# Designing a minibinder against a ferritin-like diiron domain-containing protein

The target is a ferritin-like diiron domain-containing protein.

Target sequence: MDTLEKARIRISHWISHNEHHIEEYELFAEQLEEAGKAAAAAQIRELARLEKASTECLRKALLDLEER

Starting binder sequence: GLLEEIAELSRLLGRGRSDEAVRRALELARETGDPEAIESAAQFSEQHALAVAEAARARREGREPDPNSVTARLFRVHAQELLGQVRFKVLLAQ

The predicted pose of the binder on its target:
């Protein structure tokens, strides 16, 4: 497998991994809110937002690697 | 091969045979030798136990388990993460 194909696979994996973490963080924030820990929940939601932003960098990189 | 094992794990989860899927997932992760896959399998096993406990509690209370509860959603997230981790390591080994 050539270097570019390995890079596409790796970046796609990182995107998927980040998307799972984002969903997990949002679910965890729901649990914190229900436990009365609103300030902590807000920080975890901010973490999810930052992960979404970083994931967009990965999507742009993947698009560039998919061009001929 | 390992790709066939990943496909079988996916089929077990799709058929609701989650107890067998957990056992196979732990075995498969251990065979990869990859610490991230092993950790992901452990997290999946933990979320499975929580989902089973929640379903059992619902049935004892005369309710159907909620497929959209936080616990049910976390179980599915961890199942997909495990499949992704194992598939990734197998693909890179080729």
């Amino acid at each position: 497998m050539d270097t570019l194909e390995k890079a596409r696979i790796r970046i796609s994996h990182w995107i998927s991994h980040n998307e799972h973490h984002i969903e997990e963080y949002e679910l965890f924030a729901e649990q914190l809110e229900e436990a009365g820990k609103a300030a902590a929940a807000a920080q975890i939601r901010e973490l999810a937002r930052l992960e979404k932003a970083s994931t967009e960098c990965l999507r742009k990189a993947l698009l560039d690697l998919e061009e001929r | 091969g390992l790709l066939e094992e990943i496909a079988e794990l996916s089929r077990l989860l799709g058929r609701g045979r989650s107890d067998e899927a957990v056992r196979r997932a732990l075995e498969l992760a251990r065979e990869t030798g990859d610490p991230e896959a092993i950790e992901s399998a452990a997290q999946f096993s933990e979320q499975h136990a929580l989902a089973v406990a929640e379903a059992a509690r619902a049935r004892r209370e005369g309710r159907e388990p909620d497929p959209n509860s936080v616990t049910a959603r976390l179980f599915r997230v961890h199942a997909q993460e495990l499949l992704g981790q194992v598939r990734f390591k197998v693909l890179l080994a080729q």

Every structure and effect described here comes from a computed prediction of the complex, not from a measurement.

## The binder's fourth helix

In what direction, if any, would V70W and Q85H together move binding to the target?

Result: Downward, in the prediction. In the starting design, binder V70 rests against target L27 and Q31, while binder Q85 lies against target H13. With both replaced, the binder cannot be placed reliably on the target. Tryptophan may be too bulky for position 70, but its effect cannot be separated from that of the histidine. The starting design remains the incumbent, the best so far and the basis for the next variant.

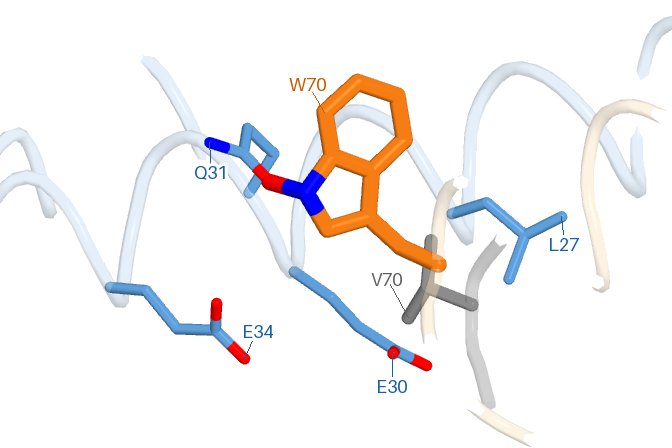
Binder V70W near target L27, E30, Q31 and E34, with the old side chain gray, the new one orange and target residues blue. The close-ups each come from a single predicted structure, whose polar contacts are dashed; some don't hold up in repeat predictions, and the text doesn't count them.

What does V77Y do to affinity for the target?

Result: It reduces predicted affinity. Binder V77 nestles against target H20 and E23, whereas the tyrosine variant has no convincing bound arrangement. A site that suits a compact valine probably has little room for an aromatic ring, and V77 stays.

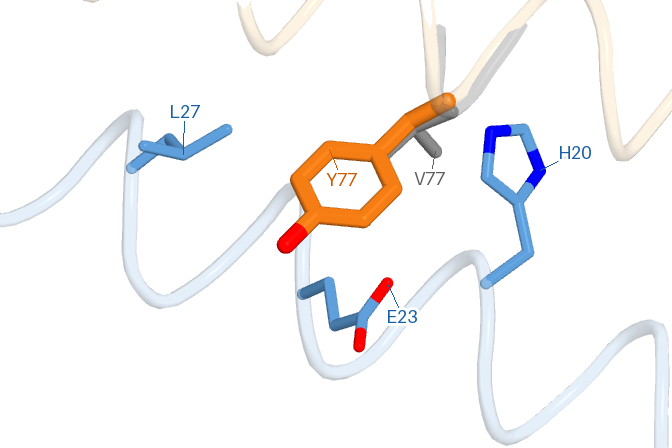
Binder V77Y beside target H20, E23 and L27.

Is the L74K variant worth pursuing for binding?

Result: No, it is predicted to bind worse. Binder L74 contacts target E24 and L27. Lysine might seem a natural partner for that glutamate, yet the variant's placement becomes uncertain. A likely reason is that a charged group sits poorly against the target's nonpolar L27. The incumbent stands.

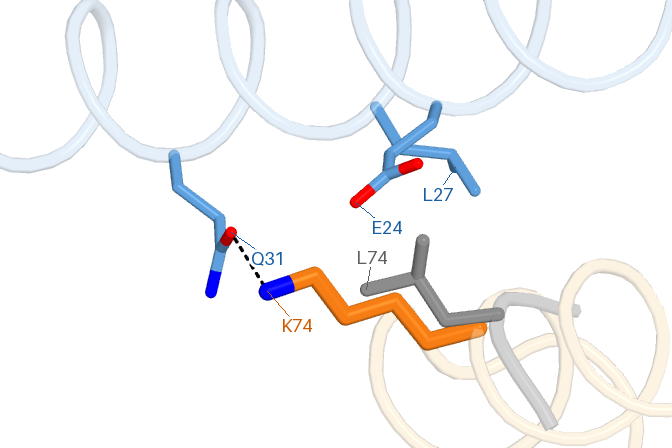
Binder L74K beside target E24, L27 and Q31.

Which way, if any, would R73G move binding?

Result: Downward, as modelled. Binder R73 lies along target L27, and with glycine there is no dependable complex to inspect. Glycine removes the side chain and also tends to loosen helices, so either effect could account for the decline. Arginine is retained.

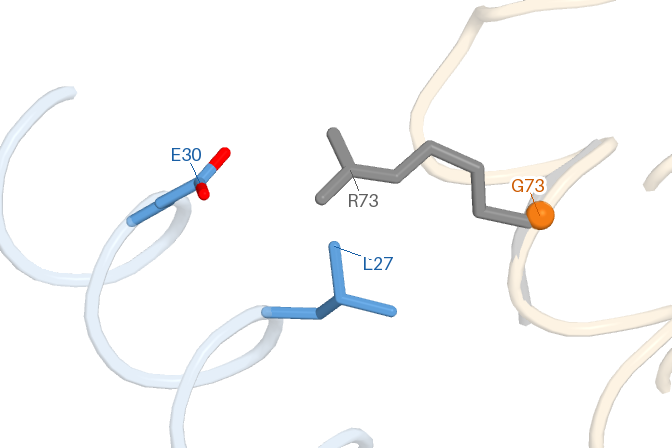
Binder R73G with target L27 and E30, the variant superimposed on the earlier design's pose.

## Facing the target from I9 to L27

Please excuse the basic question, but what does F88Y do to affinity?

Result: It raises predicted affinity, and the variant becomes the incumbent. Both rings sit against target I9, R10 and H13. Tyrosine keeps the aromatic surface and adds a hydroxyl, which may suit this partly polar patch, although the unchanged contacts do not explain the gain.

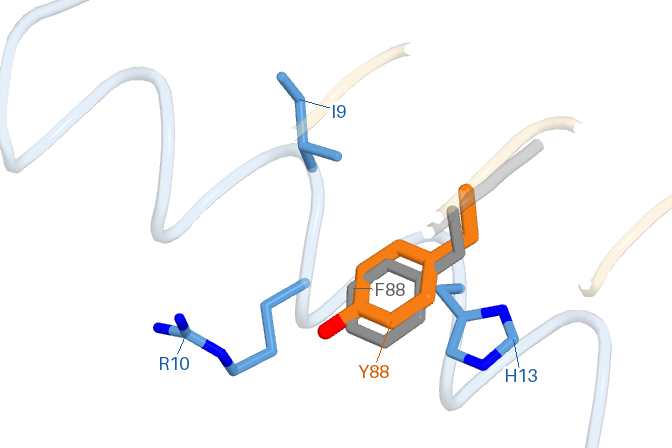
Binder F88Y with target I9, R10 and H13.

Is the L74M variant worth pursuing?

Result: Yes, it is expected to bind better, and M74 joins Y88 in the incumbent. Methionine keeps leucine's contacts with target E24 and L27, and binder H78 now meets target E24 too. Lysine, tried earlier, is also long and flexible, so the advantage plausibly lies in being flexible while staying nonpolar.

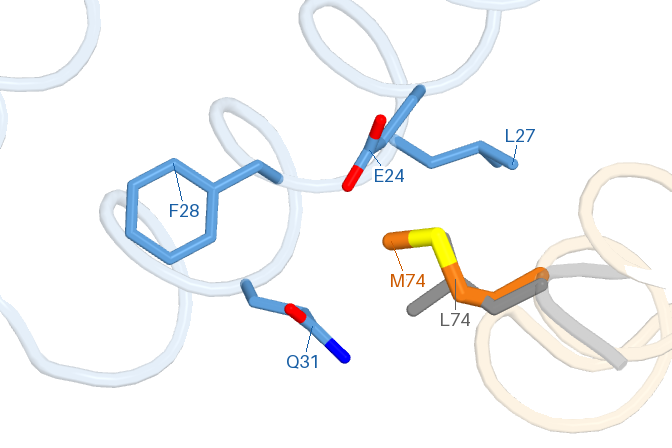
Binder L74M among target E24, L27, F28 and Q31.

In what direction, if any, would V77L with L91H move binding?

Result: Sharply downward in the prediction, so neither is kept. Binder L77 retains valine's contacts with target H20 and E23, reaches E24, and adds a backbone hydrogen bond to H20. Binder H91 settles against target I9, where leucine only grazes M1 and I9. Meanwhile, binder E81 loses its packing against target H17. The larger residue at 77 may shift the helix, though either replacement could be responsible. New contacts do not guarantee a better interface.

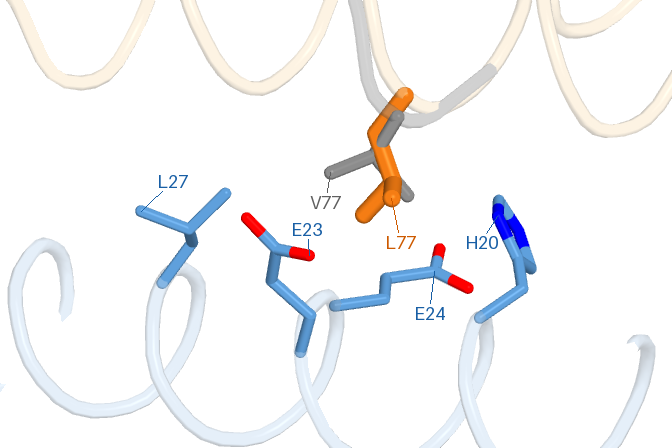
Binder V77L with target H20, E23, E24 and L27.

What does Y88M do to affinity for the target?

Result: It reduces computed affinity. In this incumbent, binder Y88 covers target I9, R10 and H13 and forms a hydrogen bond to R10. Methionine keeps only the H13 contact. Binder L92 picks up target K6 and R10, but that apparently cannot make up for the missing ring. Tyrosine stays.

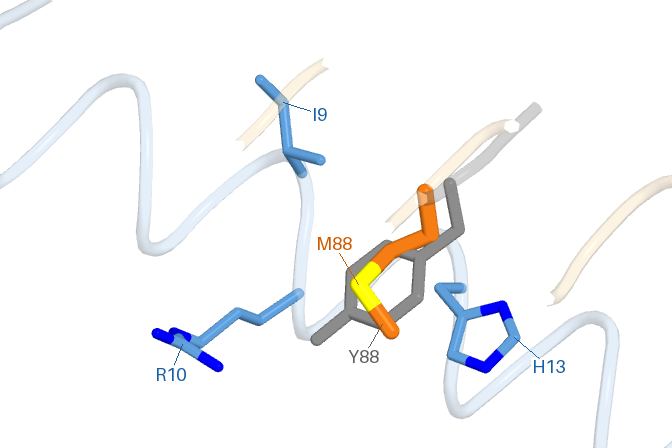
Binder Y88M with target I9, R10 and H13.

## Binder position 70 and helices 1 and 3

Is the V70I variant worth pursuing?

Result: Not for binding, which is predicted to stay about the same. Binder V70 touches target L27, E30 and Q31 in the incumbent, while isoleucine touches E30 and Q31. A little more hydrocarbon seems to offer nothing to these polar neighbours, and the incumbent is unchanged.

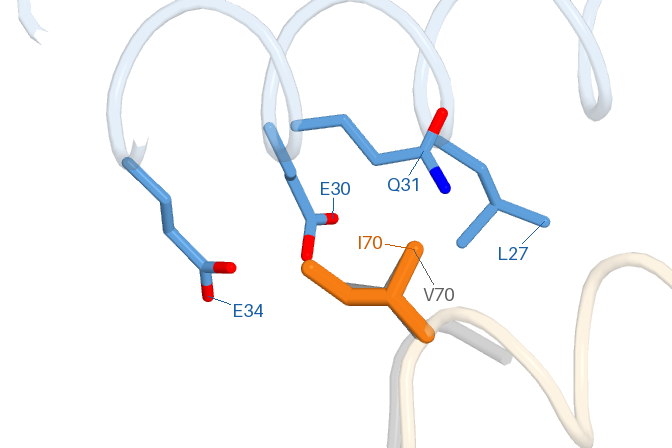
Binder V70I near target L27, E30, Q31 and E34.

In what direction, if any, would V70N move binding?

Result: Upward, as modelled, and N70 is carried forward. Like valine, asparagine fits against target L27 and Q31. It also forms hydrogen bonds to target E30 and Q31 and to the backbone of L27. Its small amide can both donate and accept hydrogen bonds, which probably explains why it helps where isoleucine does not.

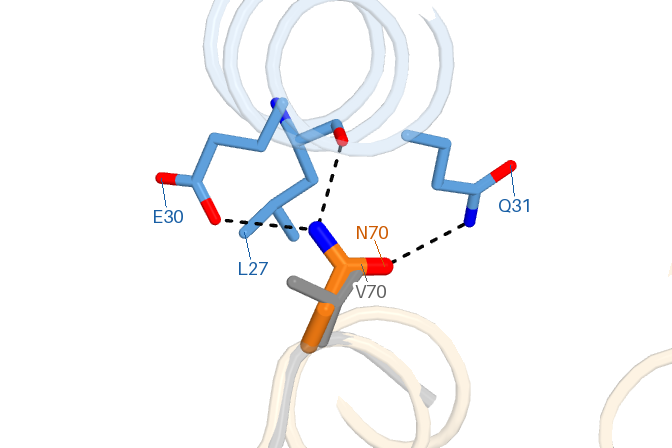
Binder V70N with target L27, E30 and Q31.

What do G14E and A42R together do to affinity?

Result: They raise predicted affinity greatly, and both enter the incumbent. Binder position 14 is in helix 1 and position 42 is in helix 3, and neither makes a consistent target contact before or after. Binder L92 gains a contact with target I9, which hardly explains so large an effect. The pair might steady the binder's fold, since glutamate favors a helix more than glycine does, but neither replacement is tested alone.

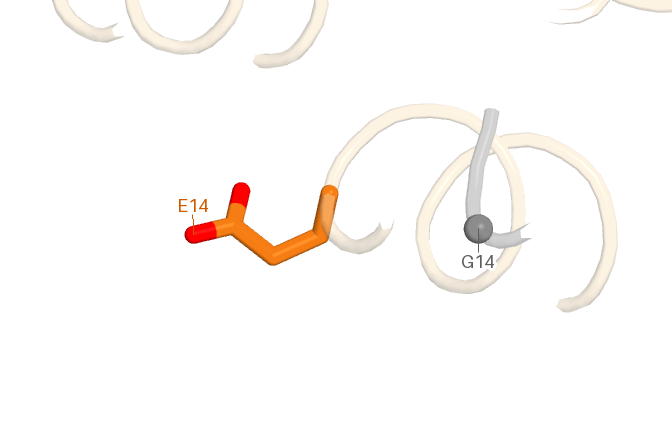
Binder G14E, with the old binder superimposed on the new pose and no target residue near enough to draw.

## Binder positions 74 to 88

With N70, E14 and R42 now in the binder, is Y88M worth pursuing?

Result: No, it is predicted to bind far worse. Again, tyrosine spans target I9, R10 and H13, while methionine reaches only H13. Binder L92 gains target K6 without rescuing the variant. This incumbent shows no hydrogen bond from Y88 to target R10, which suggests that the ring's broad coverage is what methionine fails to supply. Y88 remains.

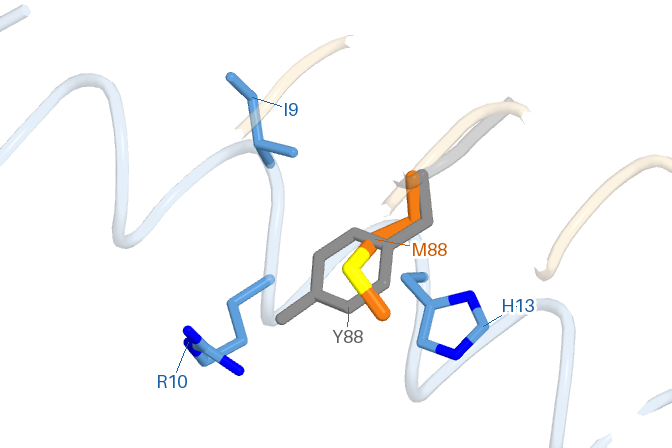
Binder Y88M beside target I9, R10 and H13.

Which way, if any, would M74R with Y88E move binding?

Result: Steeply downward in the prediction. In the incumbent, binder M74 lies against target E24 and L27, and binder Y88 against target I9, R10 and H13. The variant finds no reliable docking arrangement. Each new charge has an opposite charge nearby on the target, but losing nonpolar and aromatic packing probably outweighs any attraction. How the loss divides between the replacements is unknown, and both are discarded.

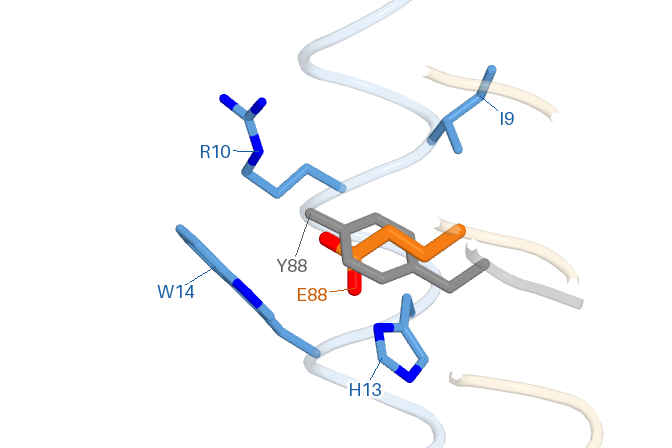
Binder Y88E with target I9, R10, H13 and W14.

What does Q85L do to affinity for the target?

Result: It reduces modelled affinity. Binder Q85 only brushes target H13 and H17 in the incumbent. Leucine presses against H13, and binder Y88 gains a hydrogen bond to target R10, but binder L91 loses its contact with target I9. Closer packing at 85 may disturb the fit farther along the helix. Glutamine stays.

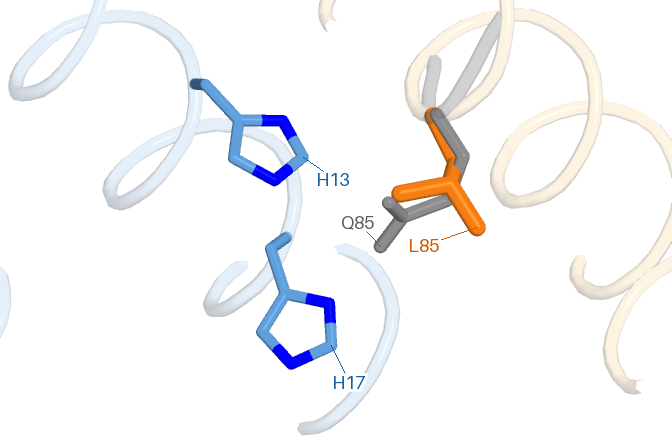
Binder Q85L with target H13 and H17.

Is the H78R variant worth pursuing for binding?

Result: No, it is expected to bind worse, so H78 is kept. Binder H78 leans on target E24, and arginine forms a salt bridge with that same residue. The contacts alone do not explain the decline. Perhaps the ion pair fails to repay the cost of shedding water and immobilizing a long side chain.

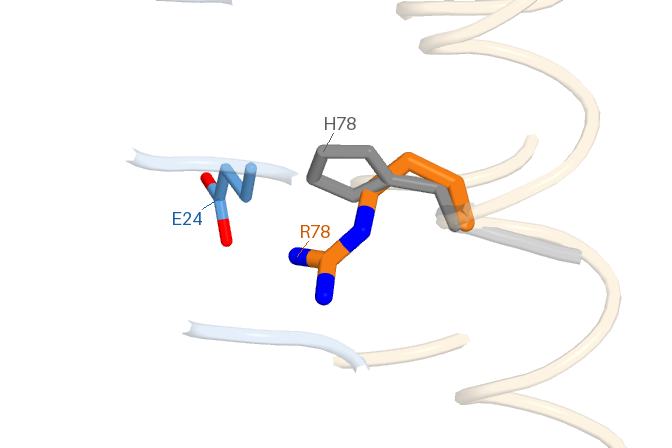
Binder H78R with target E24.

In what direction, if any, would Q85M move binding?

Result: Downward, as computed, and the incumbent holds. Methionine trades glutamine's glancing contact with target H13 and H17 for firmer packing against H13, and binder L91 again loses target I9. The resemblance to Q85L suggests that a nonpolar side chain here gains its contact at a neighbour's expense.

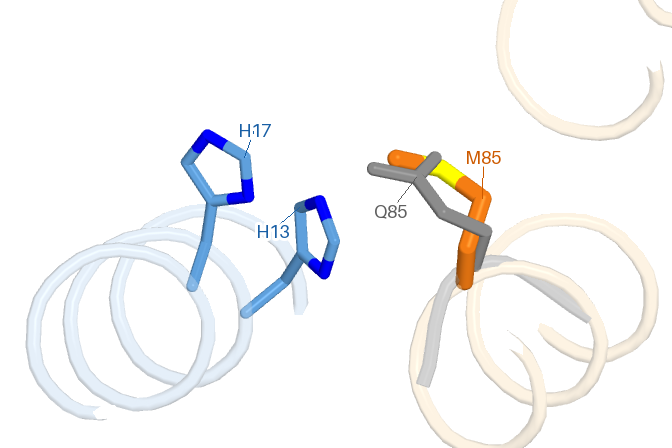
Binder Q85M with target H13 and H17.

## The interface as a whole

The best design carries G14E, A42R, V70N, L74M and F88Y. It is predicted to bind far better than the starting design, and its interface is modelled with confidence.

Final binder sequence: GLLEEIAELSRLLERGRSDEAVRRALELARETGDPEAIESARQFSEQHALAVAEAARARREGREPDPNSNTARMFRVHAQELLGQVRYKVLLAQ

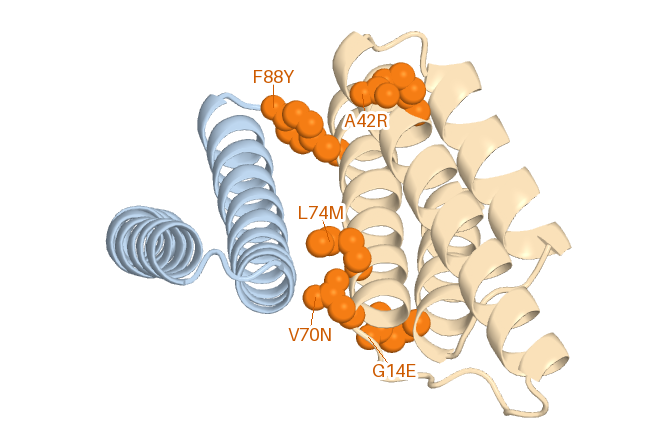
The whole final complex, with the target pale blue, the binder pale orange and side chains that differ from the start as orange spheres.

The predictions favor a binder whose fourth helix runs along the target's helical surface from I9 to Q31. At one end, they favor an aromatic ring at binder position 88, with tyrosine the best tried, covering target I9, R10 and H13 while binder L91 and L92 also meet I9. At the other, they favor a small amide, binder N70, that hydrogen-bonds to target L27, E30 and Q31. Beside it, binder R73 lies along target L27 and forms a salt bridge with E30.

In the middle, they favor flexible, nonpolar binder M74 against target E24 and L27, compact binder V77 against target H20 and E23, and binder H78 against target E24. Binder Q80 touches target H20, and binder E81 hydrogen-bonds to target H17 and H20, though neither position is varied. Away from the interface, binder E14 and R42 are favored as a pair.

On the binder, the predictions argue against glycine at 73, a positive charge at 74, a bulky ring at 77, arginine at 78, leucine or methionine in place of Q85, and loss of the ring at 88.